# Replacements in a nanobody against an Amycolatopsis DUF1508 protein

The starting design was a 118-residue nanobody modelled against a DUF1508 domain-containing protein from Amycolatopsis. All structures and binding changes described here come from computation, with nothing measured.

Target sequence: MAAARFQIFRAESDRVLWRFLSANNRSIARSAEDFPDPGACMVSLKELIRVVDTASILTVRTGQGLWRWQLRAGSADLAVSGRQYQRRIRASDAGSAFQDLAGKVQDVADLRAVSFDRTGT

Starting nanobody: QVQLQESGGGLVQPGGSLRLSCAASGSLFSVPFVGWYRQVPGKERELVATIFSNGDTFFADSARGRFTISRGNAKNTVYLQMNNLKPEDTAVYYCWSFYFKKGGPDTWGQGTQVTVSS

Numbering runs sequentially along each chain and follows no antibody scheme. The nanobody's CDR3 lay along a target helix, with W96, F98 and F100 covering target M42, V43, K46 and I49, and K102 and D106 forming salt bridges to target D53 and K46. CDR1 residues P32 and F33 also met target M42, while F52 and F58 in CDR2 rested on a patch around target P38 and F116. Each round was made on, and compared with, the best design so far, called the working design.

## Round 1: F29S

Binder F29, in CDR1, had no lasting contact with the target. Serine there was predicted to be tolerated, with no gain, and was not adopted. It made no contact either, so the ring probably contributed little to the interface.

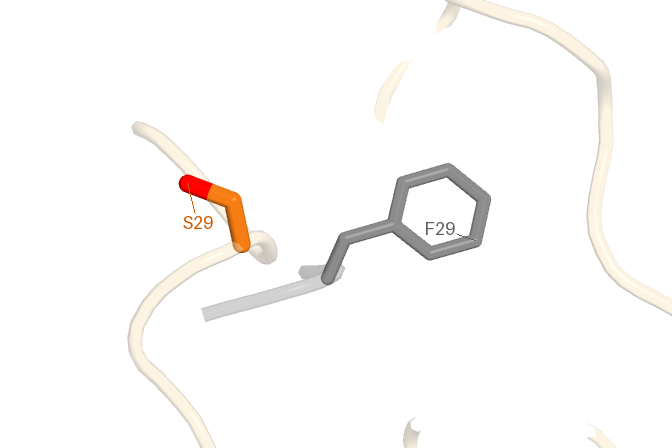
F29S is shown with no target residue near enough to draw; throughout the close-ups, old side chains are gray, new ones orange and target residues blue. Here and below, any dashes link polar atoms that lie close in one sampled model; the description keeps to bonds found in a majority of the models.

## Round 2: F98L and K101R

In CDR3, F98 lay against target M42 and K46, and K101 only grazed target Q106. Predicted binding was about the same after both replacements, so the working design stood. L98 covered the same residues and R101 still just brushed Q106, suggesting that the pair preserved the local hydrophobic and charged character.

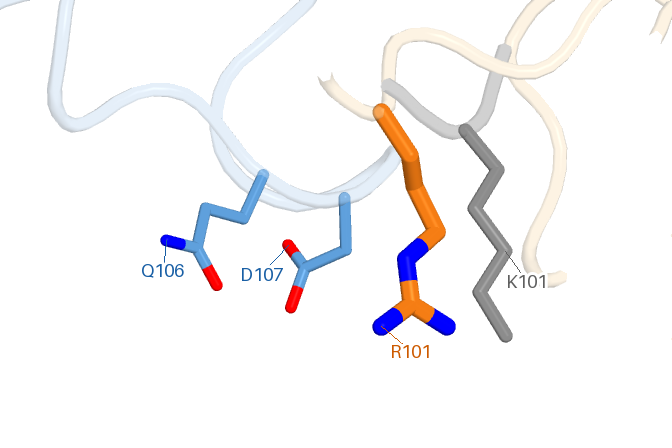
K101R is shown with target Q106 and D107.

## Round 3: D56N and F100L

Binder D56, in CDR2, had no stable partner, while F100 sat against target I49, V105 and L111. The pair was predicted to be advantageous and became the working design.

N56 hydrogen-bonded to the backbone of target A113 and packed against A113 and S115. L100 settled among target L45, I49 and V105. An amide can donate a hydrogen bond where a carboxylate cannot, and leucine suits an aliphatic patch, but this round could not divide the credit.

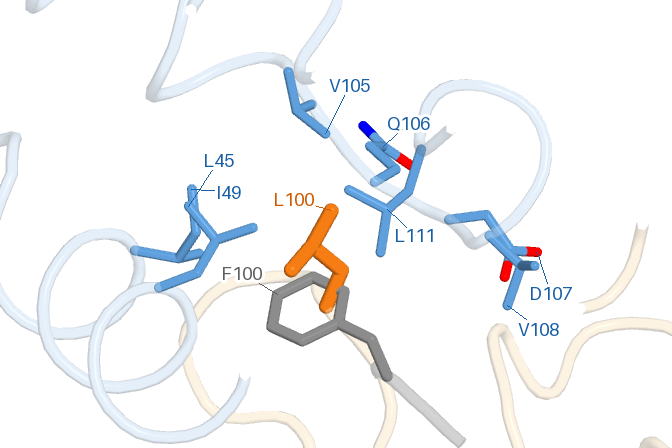
F100L is shown with target L45, I49, V105, Q106, D107, V108 and L111.

## Round 4: L100E

Binder L100 occupied the hydrophobic patch of target L45, I49 and V105. With glutamate, the design was predicted to bind worse, and leucine stayed. E100 merely skimmed target V108, the pose moved, and binder N56 lost its bond to target A113. The likely cause was the cost of putting a charge among nonpolar side chains.

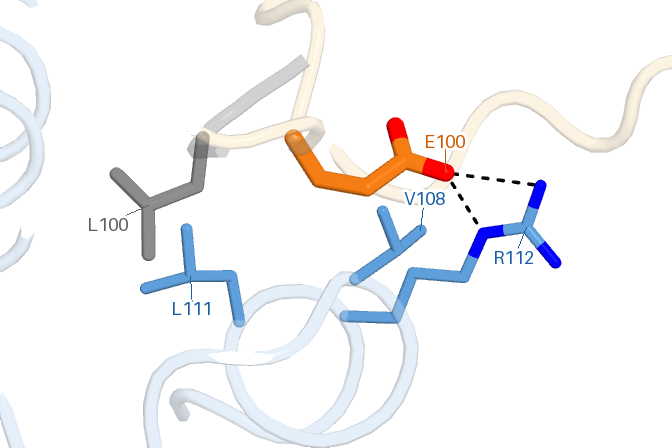
L100E is shown with target V108, L111 and R112.

## Round 5: F58W

Binder F58 rested on target D37, P38 and F116. Tryptophan was predicted to bind better and was carried forward. W58 had the same partners, so the gain may have come from a broader ring covering the proline and phenylalanine more fully. Elsewhere, binder L100 traded target L45 for L111.

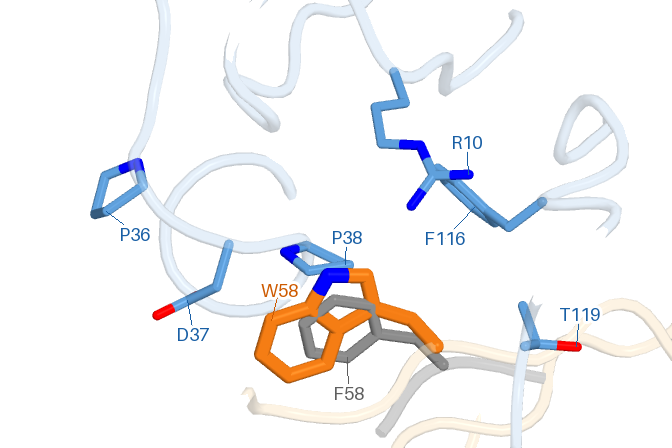
F58W is shown with target R10, P36, D37, P38, F116 and T119.

## Round 6: N54M

By now N54, in CDR2, was hydrogen-bonded to the backbone of target A113. Methionine left predicted binding essentially unchanged and was not kept. M54 found no regular partner, and several CDR3 contacts rearranged. Either the asparagine's bond was worth little or those rearrangements offset its loss.

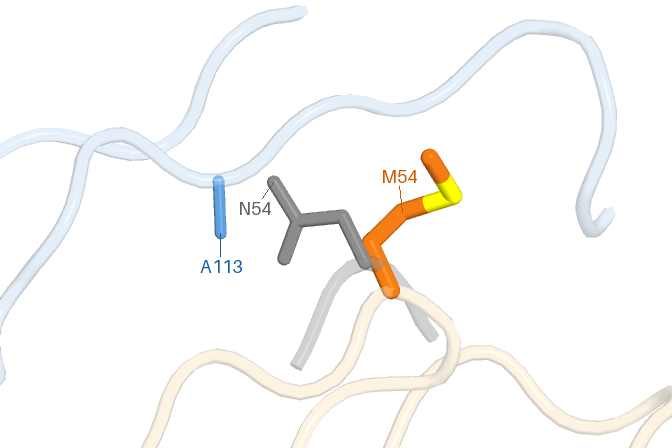
N54M is shown with target A113.

## Round 7: N54D

The same binder asparagine, bonded to the backbone of target A113, was replaced with aspartate. This was predicted to be advantageous, and D54 entered the working design.

The bond to A113 remained, but the pose shifted and binder T57 gained hydrogen bonds to the backbone of target D117, including a backbone-to-backbone one. Binder L100 let go of target V105 and L111. A carboxylate is a strong acceptor for a backbone NH and may have seated CDR2 better along this stretch. Nearby target R112 could also favor the charge, although no salt bridge to it appeared.

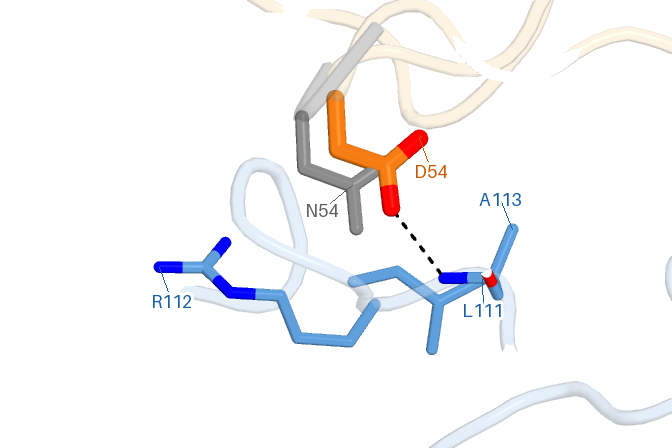
N54D is shown with target L111, R112 and A113.

## Round 8: L28I and V31F

In CDR1, L28 made no sustained contact and V31 lightly touched target A109. Together the replacements were predicted to be damaging, and both were dropped. Neither new residue engaged the target. Farther away, binder R64 lost a salt bridge to target D117, and binder K101 lost hydrogen bonds to the backbone of target G103 and V105. The local contacts did not explain these losses.

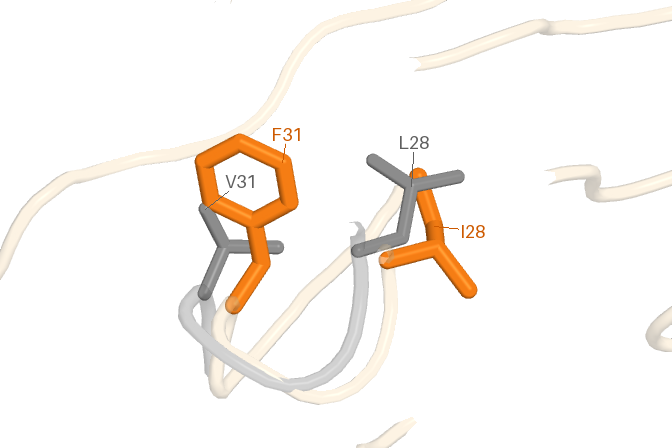
V31F and L28I are shown with no target residue near enough to draw.

## Round 9: F33Y

Binder F33 leaned on target M42. Adding a hydroxyl gave a design predicted to bind far worse, so phenylalanine remained. Y33 reached target P38 and G39 as well as M42, but the pose moved and binder T57 lost its bonds to target D117. There was probably too little room for the hydroxyl against the start of the helix, so the extra contact came at the expense of CDR2.

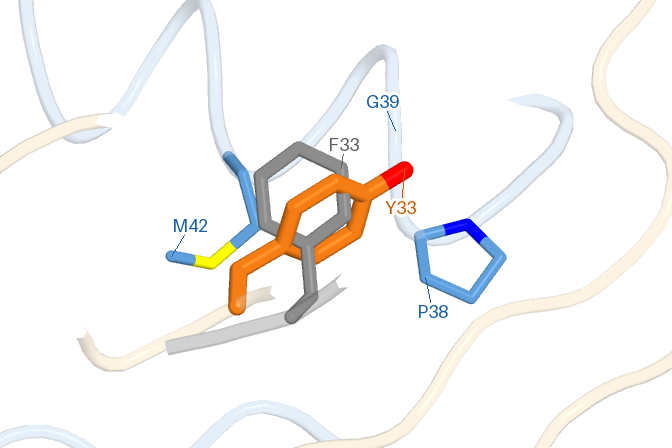
F33Y is shown with target P38, G39 and M42.

## Round 10: N56D

Binder N56 was hydrogen-bonded to the backbone of target A113, and this replacement restored the starting residue. It was predicted to be severely damaging and was discarded.

D56 lay against target R118 in a shifted pose, and binder D54 and T57 lost their bonds to target A113 and D117. Aspartate presumably could not replace the amide as a donor, and it may have repelled binder D54. This isolated the value of N56, at least in this later background.

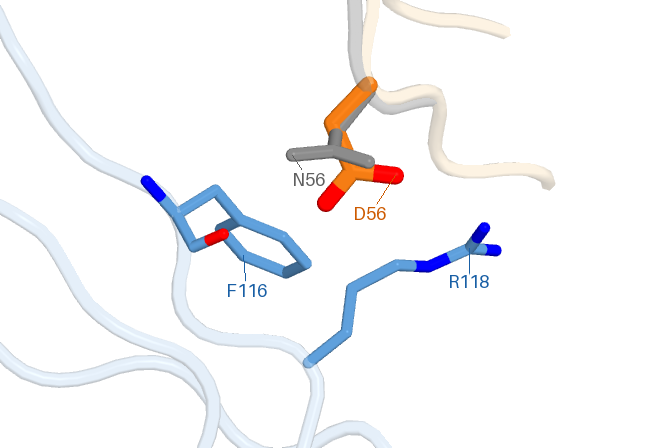
N56D is shown with target F116 and R118.

## Round 11: G104S

Binder G104, in CDR3, was only marginally in contact with target K46. Serine was predicted to be tolerated without benefit, leaving the working design as it was. The backbone of S104 hydrogen-bonded to K46 while that of binder Y99 stopped doing so, which looks like an even exchange around the lysine.

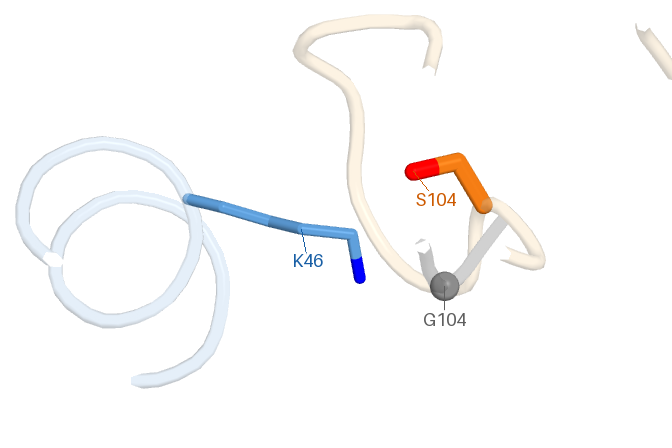
G104S is shown with target K46.

## Round 12: P32N and K101R

Binder P32 packed against target M42 and L111. Binder K101 now lay on target I49 and hydrogen-bonded to the backbone of target G103 and V105. The double replacement was predicted to bind worse and was set aside.

N32 kept the proline's partners and added a bond to the backbone of target V108, while R101 left the lysine's partners for target D107. Losing the proline's rigidity or the lysine's bonds could each explain the result.

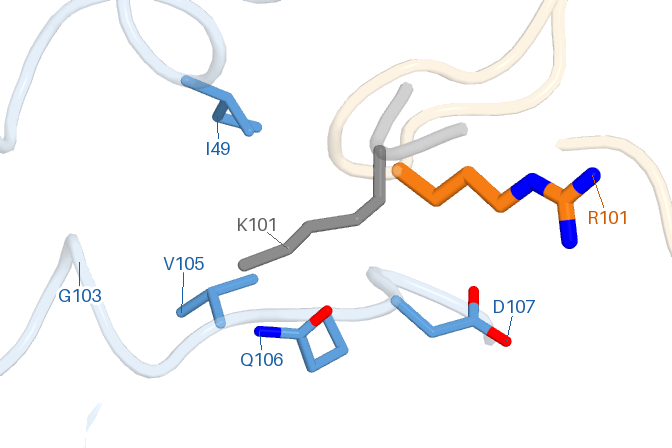
K101R is shown with target I49, G103, V105, Q106 and D107.

## Round 13: F33Y and K101W

Binder F33 touched target M42, and K101 held target I49 and the backbone of target G103 and V105. Predicted binding fell sharply, and neither replacement was retained. Y33 again spread onto target P38 and G39, while W101 only brushed target I49 and Q106. Because F33Y alone had been predicted to do great damage, the tryptophan's share was unclear.

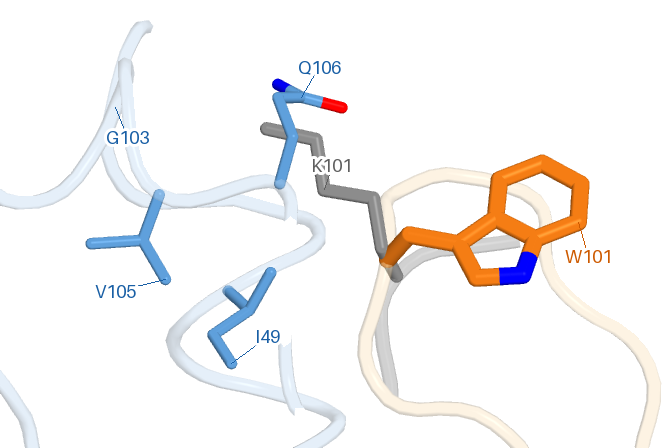
K101W is shown with target I49, G103, V105 and Q106.

## Round 14: D54S

Binder D54 hydrogen-bonded to the backbone of target A113. The serine variant was predicted to bind much worse, so aspartate stayed. S54 scarcely reached A113, and binder N56 and T57 lost their bonds to target A113 and D117. The shorter, neutral side chain apparently could not support the CDR2 arrangement that had come with aspartate.

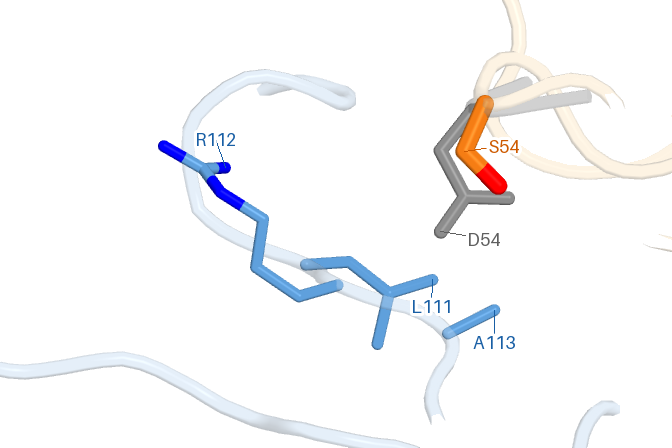
D54S is shown with target L111, R112 and A113.

## Round 15: D54Y

Next, binder D54, with its bond to target A113, gave way to tyrosine. The prediction was again one of heavy damage, and the working design was unchanged. Y54 packed against target R112 and hydrogen-bonded to it, but no longer bonded to A113. Since asparagine had made the A113 bond yet fared like methionine, aspartate's advantage probably involved its charge as well as its reach.

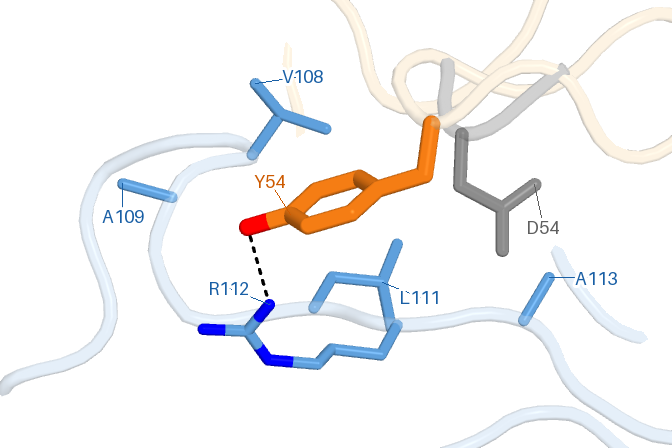
D54Y is shown with target V108, A109, L111, R112 and A113.

## Round 16: S53V and T57N

In CDR2, S53 hydrogen-bonded to the backbone of target A109. Binder T57 bonded to the backbone of target D117 and R118 and packed against T119. Replacing both was predicted to be damaging, and the pair was not kept. V53 had no consistent contact, and N57 just grazed target F116. Valine lacks a hydroxyl and asparagine favors extended backbones less than threonine does, so either could have loosened the loop.

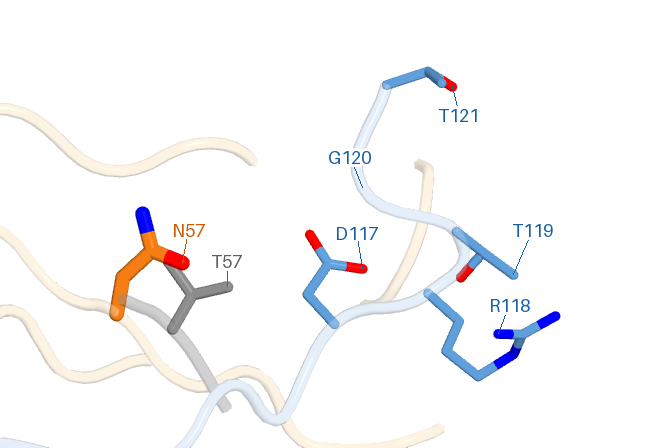
T57N is shown with target D117, R118, T119, G120 and T121.

## Round 17: P105R

Binder P105, in CDR3, had only a glancing contact with target K46. Arginine was predicted to be tolerated but no better, and proline remained. R105 did not engage the target, and other CDR3 contacts were reshuffled, suggesting a peripheral position.

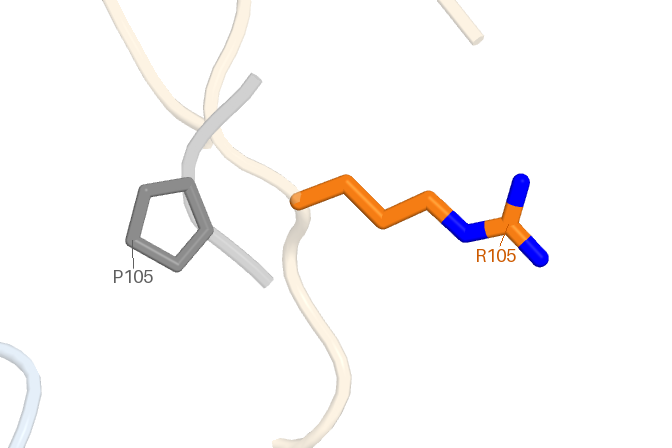
P105R is shown with no target residue near enough to draw.

## The resulting design

The best design overall came from round 7 and carried N54D, D56N, F58W and F100L. It was predicted to bind far better than the start, with a confidently modelled interface.

Final nanobody: QVQLQESGGGLVQPGGSLRLSCAASGSLFSVPFVGWYRQVPGKERELVATIFSDGNTWFADSARGRFTISRGNAKNTVYLQMNNLKPEDTAVYYCWSFYLKKGGPDTWGQGTQVTVSS

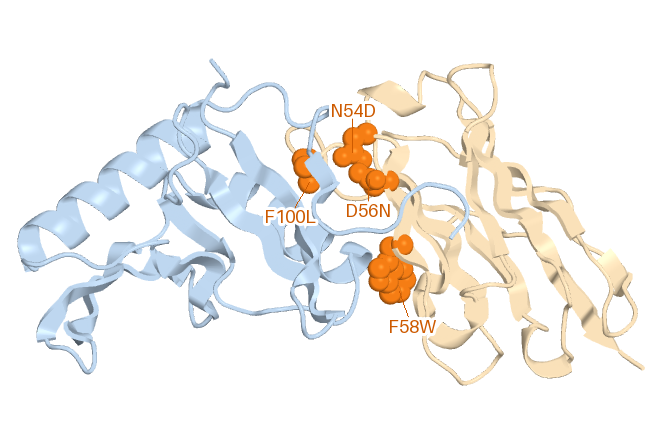
The final complex is shown with the target in pale blue, the binder in pale orange and the side chains that differ from the start as orange spheres.

## What this target wants from a binder

The predictions favor a CDR2 that hydrogen-bonds to the target backbone between A109 and R118. That means aspartate at binder position 54 and asparagine at 56, both addressing target A113, with S53 and T57 best left in place, though they were only replaced together.

They also favor nonpolar cover beside those bonds: tryptophan at binder 58 over target P38 and F116, phenylalanine at binder 33 on target M42, and a hydrophobic residue such as leucine at binder 100 against target L45 and I49. Binder F52, W96 and F98 complete the packing, while the CDR3 backbone bonds to target K46. Binder P32 and K101 are worth retaining on less direct evidence, whereas positions 29, 104 and 105 each accepted a replacement.

The predictions argue against glutamate at binder 100, tyrosine at 33, aspartate at 56, and serine or tyrosine at 54. New contacts were a poor guide when they came at the cost of the CDR2 hydrogen bonds.